The target, a cyanobacterial EVE domain-containing protein: MAYWLLKSEPHVYSYADLERDRQTIWDGVNNNLALKYIRTMQPKDLALIYHTGDERRAIGIAEVISLPYVDPKLDDPKRAVVDVKAVRSLPQPVTLAQIKQDPDFEGFDLIRISRLSVVPVSEVHWQKILKLAEL

The starting binder, a nanobody: QVQLQESGGGLVEAGGSLRLSCLGSGLISSFKLVGWFRQAPGKEREFVASIRSRGDSTNYADSVKGRFTISRDNAKNTVYLQMSSLKPEDTAVYYCAGYSLGNDKVWGQGTQVTVSS

Here is the predicted structure of the unmutated complex.
């Protein structure tokens, strides 16, 4: 089981939208490193859903429910997607500011690679984020 | 690849109405959000309205609130922009755009709307 962080602009697609829909295709990723990560995902992997823009916070948990496949909207075999479902909202959102001020997150790609929209999360970092979220 | 095609533009008197259509070559509901933008001569392209593909959440630019209505008919694979109380300053090329999660956008070719005084 692997852990991820997935970025979304809330005005385009928020965690509340995912809860309403129950599941969605995680699509529109075009960065080569992010696509490489998507291709390694497996069913039952967990992800934090992170709202970008002015919010800059993890707000909920999703579960990967498919193997990677090619985006059916596009004529491009490199554009991998997965299906995800909502699991639960975080009791307390966890902000980028909280993560940046905590030295235990040194080396976390959310901080290091700010433009990366699909971010691997170590088990150690995952557990720390859940603790900050009061889980 | 899903392509978008606008239609319904034309010449209309001030105070009149038009309905624009945005038709997809594939499922338009596969986008997370569909929006309308417009570009007047010599100006930057600007946001007009948007609608989510699930739920009926909409958003409008202040300049069109109360006059324009965006809607969706999934059975016809079409997003509409109903424009009423048209003003000469609404004259522009109108574009629809489909959004995915990763900021990818698909644009239509545009349809001209001209409002005569």
């Amino acid at each position: 089981m692997a852990y991820w962080l997935l970025k979304s602009e809330p005005h385009v697609y928020s965690y509340a939208d995912l809860e309403r829909d129950r599941q969605t295709i995680w699509d529109g990723v075009n960065n080569n490193l992010a696509l490489k990560y998507i291709r390694t995902m497996q069913p039952k992997d967990l992800a934090l859903i992170y709202h970008t823009g002015d919010e800059r916070r993890a707000i909920g948990i999703a579960e990967v429910i498919s193997l990677p496949y090619v985006d059916p909207k596009l004529d491009d075999p490199k554009r991998a997607v997965v299906d995800v479902k909502a699991v639960r909202s975080l009791p307390q959102p966890v902000t980028l500011a909280q993560i940046k001020q905590d030295p235990d997150f040194e080396g976390f790609d959310l901080i290091r690679i700010s433009r990366l929209s699909v971010v691997p999360v170590s088990e150690v970092h995952w557990q720390k984020i859940l603790k900050l979220a009061e889980l | 690849q899903v392509q978008l095609q606008e239609s319904g533009g034309g010449l209309v008197e001030a105070g009149g109405s038009l309905r624009l259509s945005c038709l997809g070559s594939g499922l338009i509901s596969s986008f997370k959000l569909v929006g309308w933008f417009r570009q007047a001569p010599g100006k930057e392209r600007e946001f007009v309205a948007s609608i989510r593909s699930r739920g009926d959440s909409t958003n409008y630019a202040d300049s069109v609130k109360g006059r324009f209505t965006i809607s969706r008919d999934n059975a016809k694979n079409t997003v509409y922009l109903q424009m009423s109380s048209l003003k000469p300053e609404d004259t522009a090329v109108y574009y629809c755009a489909g959004y995915s999660l990763g900021n990818d956008k698909v644009w239509g070719q545009g349809t001209q709307v001209t409002v005569s005084s």

The site spans the target's Pro10 to Ser14 loop, a helix bearing Asp17, Arg20 and Asp21, a strand and loop from Thr24 to Asn30, and a loop holding Lys73 and Leu74. Numbering is sequential along each chain, with no antibody scheme. All structures and outcomes here come from prediction and may not match real binding. Each design alters the baseline, the best binder so far.

## Glycine at 104

The binder's Asp104, in CDR3, forms a salt bridge with the target's Arg79. What follows from changing aspartate 104 to glycine? The modelled interface deteriorates. Glycine only grazes target Gly28, and the binder's first residues leave target Lys73 and Leu74. Losing the acidic side chain probably loosens this edge.

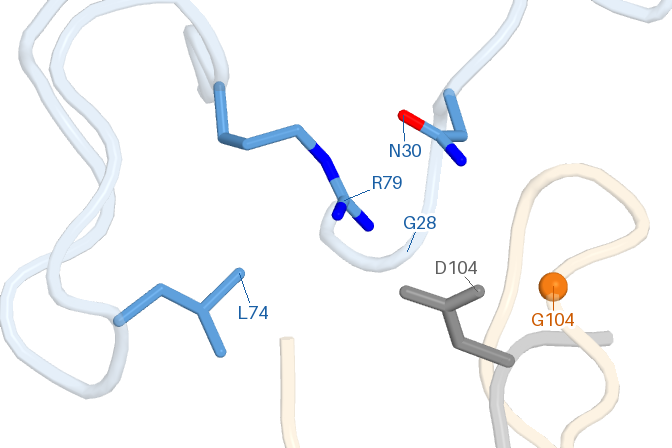
Aspartate 104 to glycine near target Gly28 and Arg79, with the old side chain gray, the new residue orange and the target blue. The close-ups each come from a single predicted structure, whose polar contacts are dashed; the description keeps to bonds found in a majority of the models.

## Tyrosine at 101

In CDR3, Leu101 rests against target Tyr13 and Trp26, and its backbone hydrogen-bonds to Asp27. How does leucine 101 to tyrosine fare? The modelled interface deteriorates sharply, with no reliable pose. Perhaps this aromatic recess cannot accommodate a hydroxyl on so long a side chain.

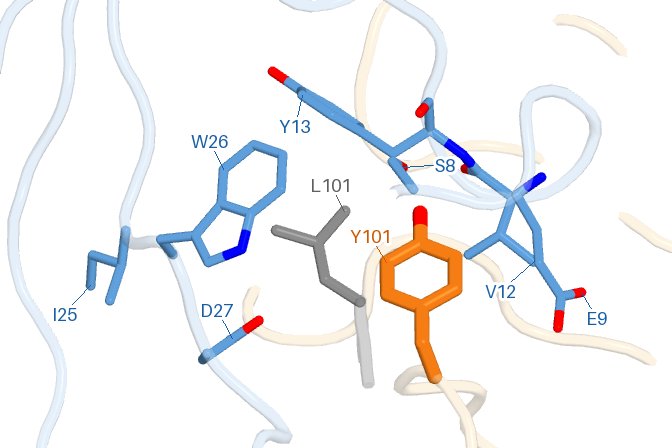
Leucine 101 to tyrosine, overlaid on the baseline pose beside target Tyr13, Trp26 and Asp27.

## Lysine at 104

Binder Asp104 still pairs with target Arg79, so what does aspartate 104 to lysine do? It brings a large deterioration, and the binder cannot be placed with confidence. A positive charge facing arginine plausibly turns attraction into repulsion.

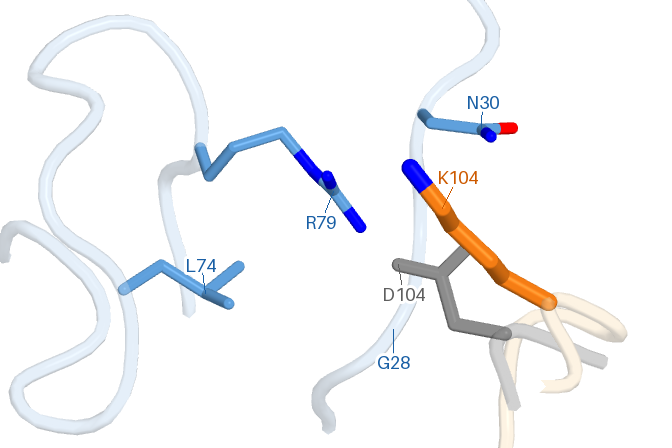
Aspartate 104 to lysine near target Asn30 and Arg79.

## Positions 52 and 100

Arg52, in CDR2, forms a salt bridge with target Asp17 and hydrogen-bonds to the backbone of Pro10, His11 and Val12. Ser100, in CDR3, lies against target Asp27. What if we combine arginine 52 to tyrosine with serine 100 to isoleucine? The modelled interface deteriorates badly, leaving no dependable pose. Removing the positive charge may matter, but either substitution could be responsible.

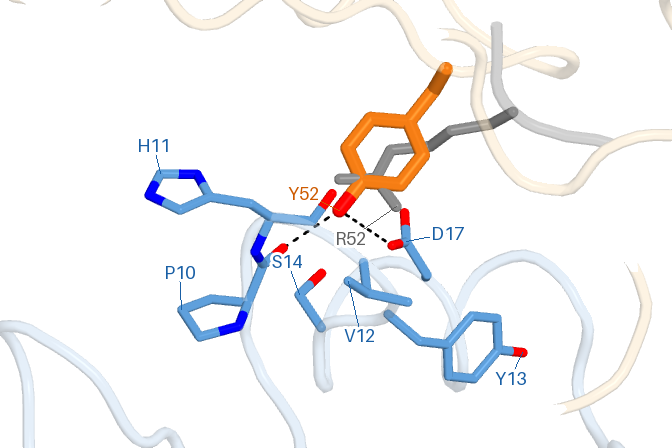
Arginine 52 to tyrosine beside target Pro10, His11, Val12 and Asp17.

## Lysine at 101

Binder Leu101 lies against target Tyr13 and Trp26, near Asp27. What comes of leucine 101 to lysine? Again the deterioration is severe and the pose uncertain. Despite the nearby acid, burying a charge among these rings is probably costly.

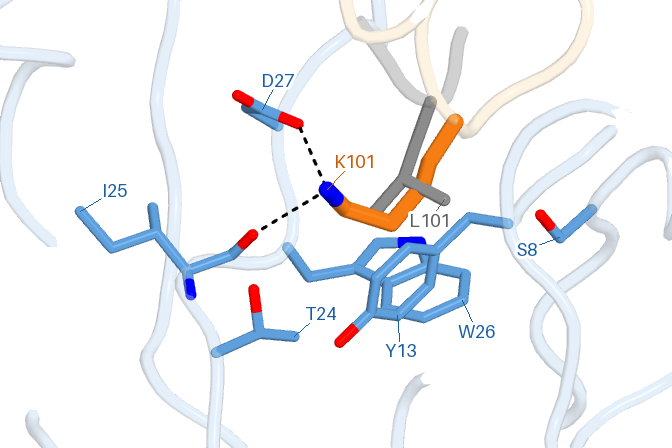
Leucine 101 to lysine by target Tyr13, Trp26 and Asp27.

## Positions 30 and 32

In CDR1, Ser30 touches target Lys73. Lys32 lies along target Tyr13, hydrogen-bonds to Thr24 and the Ile25 backbone, and forms a salt bridge with Asp27. How do serine 30 to valine and lysine 32 to valine work together? The modelled interface deteriorates greatly, and no credible pose emerges. Valine cannot supply lysine's polar bonds, a likely cause, though the pair is not separated.

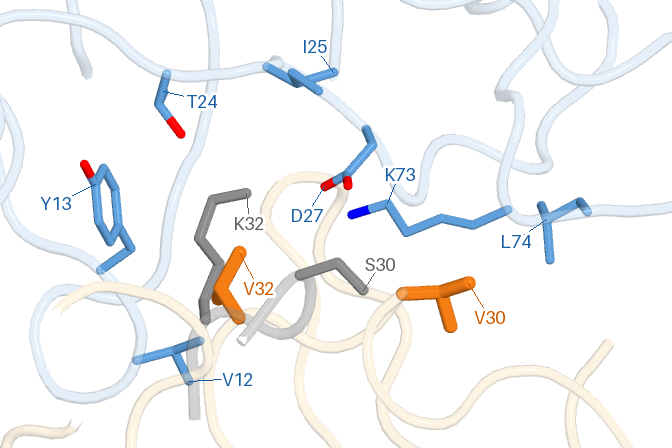
Serine 30 to valine and lysine 32 to valine, with target Thr24, Asp27 and Lys73.

## Lysine at 52

Binder Arg52 links target Asp17 to the backbone from Pro10 to Val12. What about arginine 52 to lysine? The modelled interface improves, and this becomes the baseline. Lysine keeps the Asp17 salt bridge and the Pro10 hydrogen bond, but gives up the bonds to His11 and Val12. The contacts do not explain the gain, though the slimmer tip may fit more easily.

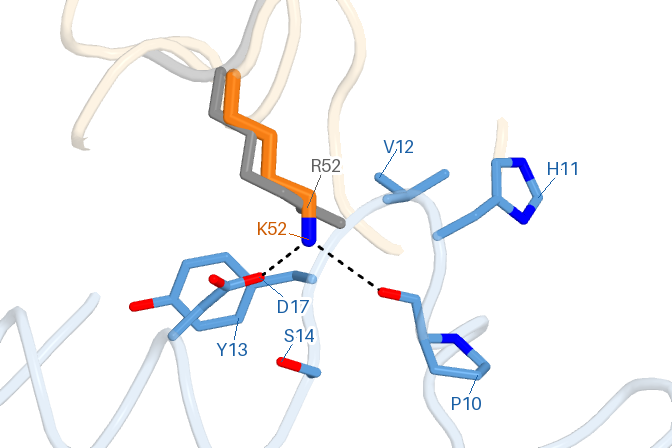
Arginine 52 to lysine between target Pro10 and Asp17.

## Positions 52 and 101

Binder Lys52 now holds target Pro10 and Asp17, while Leu101 meets Tyr13 and Trp26. Where do lysine 52 to tyrosine and leucine 101 to tyrosine lead? They lead to a steep deterioration, without a trustworthy pose. Tyrosine at 101 did this alone, so we learn little about position 52.

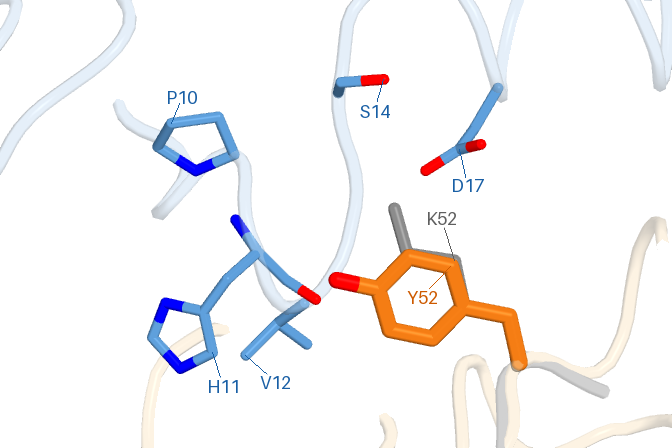
Lysine 52 to tyrosine, overlaid on the baseline pose near target Pro10 and Asp17.

## Glutamine at 54

The backbone of Arg54, in CDR2, hydrogen-bonds to target Arg20. What is the effect of arginine 54 to glutamine? The modelled interface is essentially unchanged, and the baseline keeps arginine. Glutamine retains that bond and touches target Asp21. A backbone bond presumably depends little on the side chain.

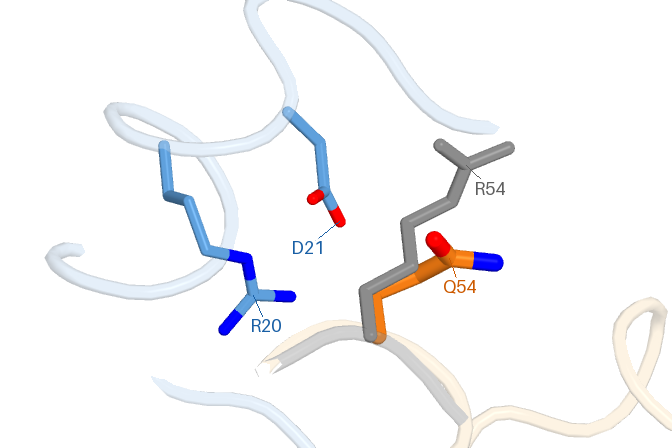
Arginine 54 to glutamine beside target Arg20 and Asp21.

## Isoleucine at 33

Leu33, in CDR1, just brushes target His11. What happens with leucine 33 to isoleucine? The modelled interface deteriorates. Isoleucine meets target Val12, but binder Lys52 loses its bond to Pro10, and binder Ser100 and Gly102 lose contacts with Asp27. Branching close to the backbone may nudge the neighbouring loops out of place.

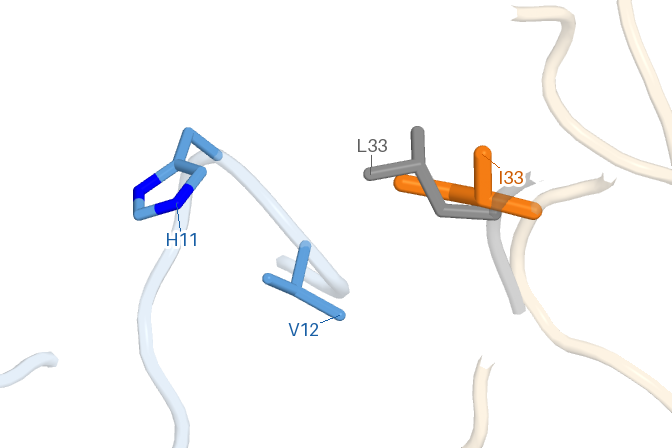
Leucine 33 to isoleucine near target His11 and Val12.

## Positions 33 and 101

Binder Leu33 skims target His11, and Leu101 sits against Tyr13 and Trp26. What do leucine 33 to alanine and leucine 101 to phenylalanine yield? The modelled interface improves, and both enter the baseline. Ala33 meets target Val12, while Phe101 nestles among Ser8, Tyr13, Thr24, Trp26 and Asp27. Binder Ser100 gains a hydrogen bond to Asp27 as Gly102 loses one. The ring may fill the recess and alanine may make room, but neither can claim the credit alone.

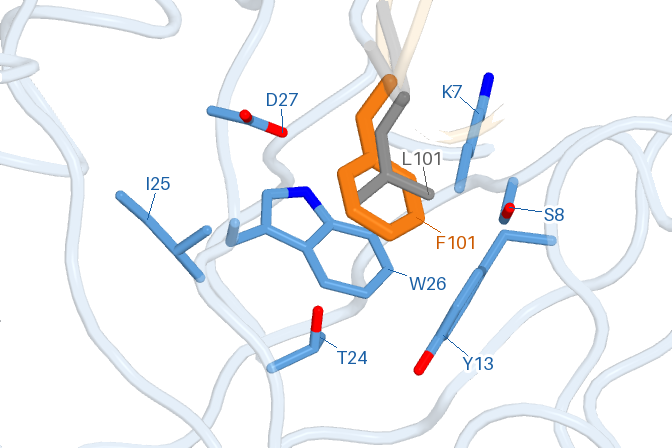
Leucine 101 to phenylalanine among target Ser8, Tyr13, Thr24 and Trp26.

## Position 101 revisited

With binder Phe101 seated against target Tyr13 and Trp26, how does phenylalanine 101 to tyrosine compare? A drastic deterioration follows, and no pose is convincing. Only a hydroxyl has been added, which suggests the recess lacks either room or a bonding partner for it.

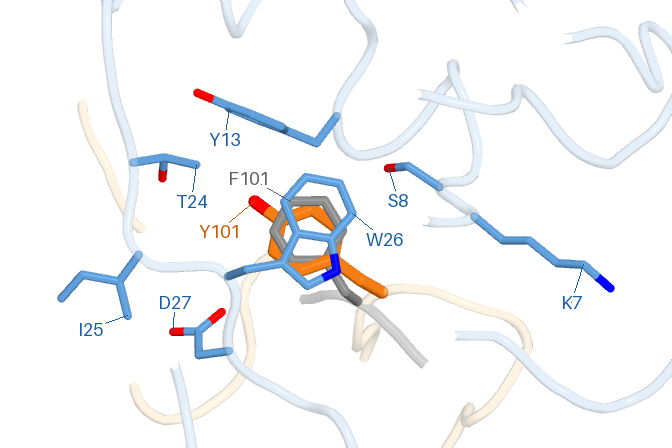
Phenylalanine 101 to tyrosine with target Ser8, Tyr13 and Trp26.

## Tyrosine at 52

Binder Lys52 bonds to target Pro10 and Asp17 and touches His11 and Val12. What does lysine 52 to tyrosine do by itself? The modelled interface deteriorates markedly. Tyrosine lies against target Tyr13, Asp17 and Arg20 and hydrogen-bonds to Asp21. These new contacts apparently cannot replace the salt bridge and the bond to the target's backbone.

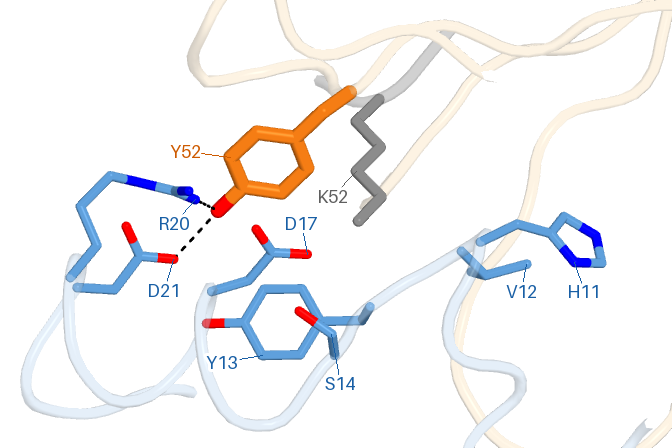
Lysine 52 to tyrosine near target Tyr13, Asp17, Arg20 and Asp21.

## Glutamine at 100

Binder Ser100 hydrogen-bonds to target Asp27. How does serine 100 to glutamine turn out? The modelled interface deteriorates. Glutamine leaves Asp27 for Gly28, and binder Asp104 loses contact with target Asn30. The longer side chain probably overshoots a spot suited to a small one.

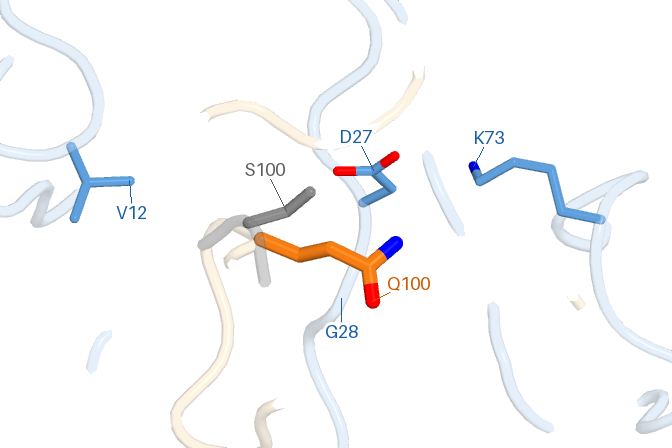
Serine 100 to glutamine beside target Asp27 and Gly28.

## Serine at 32

Binder Lys32 engages target Tyr13, Thr24, Ile25 and Asp27. What results from lysine 32 to serine? The modelled interface deteriorates heavily. The binder shifts, and serine merely touches Asp27, without lysine's hydrogen bonds or salt bridge. Polarity alone seems insufficient, and reach and charge probably both count.

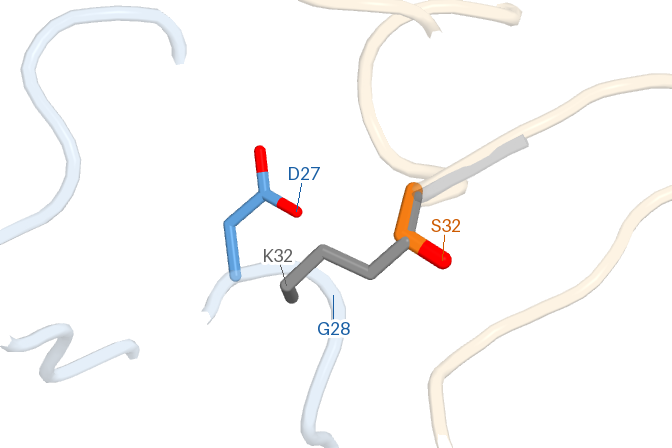
Lysine 32 to serine near target Asp27 and Gly28, with the baseline binder overlaid on the new pose.

## Phenylalanine at 99

Tyr99, in CDR3, leans on target Val12. What does tyrosine 99 to phenylalanine bring? The modelled interface improves, and the substitution is kept. The ring stays on Val12, which binder Lys32 now also touches. Binder Gln1 gains a backbone bond with target Lys73, while Ser100 loses its hydrogen bond to Asp27. A wholly nonpolar ring plausibly suits valine better.

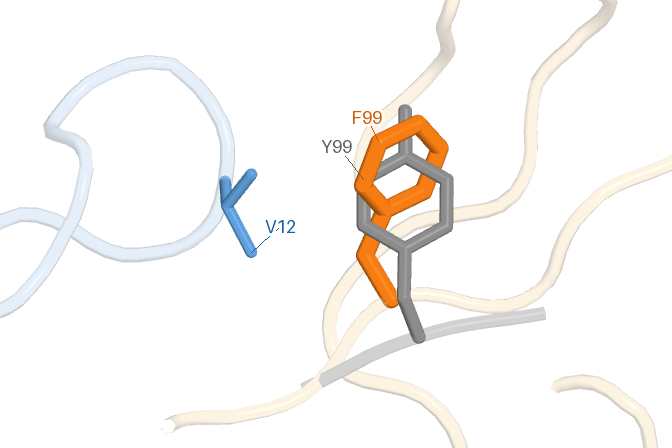
Tyrosine 99 to phenylalanine against target Val12.

## Positions 59 and 101

Asn59, in CDR2, touches target His11, and Phe101 occupies the recess by Tyr13 and Trp26. What do asparagine 59 to glycine and phenylalanine 101 to tryptophan produce? The deterioration is large, and the binder's placement is unreliable. Tryptophan may be too bulky, although glycine's contribution is unknown.

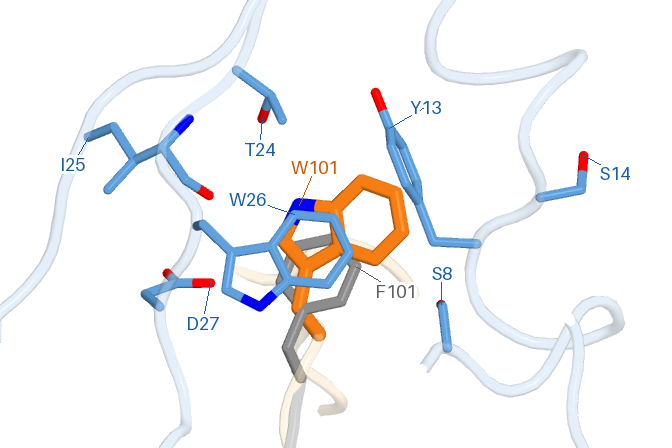
Phenylalanine 101 to tryptophan by target Tyr13, Thr24 and Trp26.

## What the target asks of a binder

The best design carries Ala33, Lys52, Phe99 and Phe101, and its confidently modelled interface improves greatly on the start: QVQLQESGGGLVEAGGSLRLSCLGSGLISSFKAVGWFRQAPGKEREFVASIKSRGDSTNYADSVKGRFTISRDNAKNTVYLQMSSLKPEDTAVYYCAGFSFGNDKVWGQGTQVTVSS

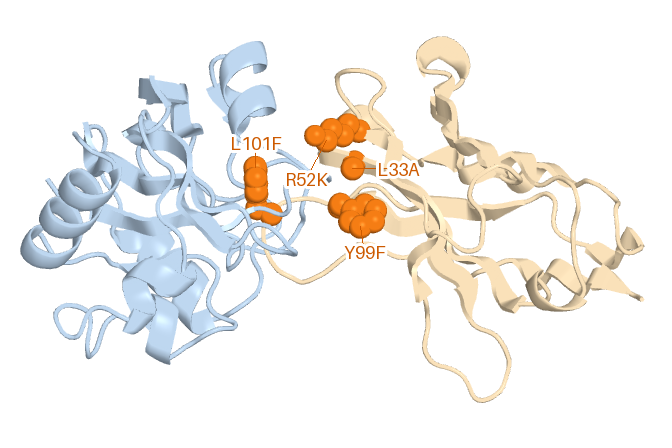
The final complex, with the target pale blue, the binder pale orange and the substituted side chains as orange spheres.

The predictions favor long, positive side chains at binder positions 32 and 52. Lys32 reaches target Thr24, Ile25 and Asp27, while Lys52, preferred over arginine, joins Pro10 and Asp17. They also favor nonpolar packing: Phe101 against target Tyr13 and Trp26, and Phe99 and Ala33 against Val12, though Ala33 and Phe101 are introduced only together. Around this core, serine suits position 100, and aspartate suits 104, where it ends up hydrogen-bonded to target Asn30. Position 54 accepts arginine or glutamine.

The predictions argue against shortening Lys32, and against tyrosine at 52, tyrosine or lysine at 101, isoleucine at 33, glutamine at 100, and glycine or lysine at 104. Tryptophan at 101 is also suspect, though never tested alone.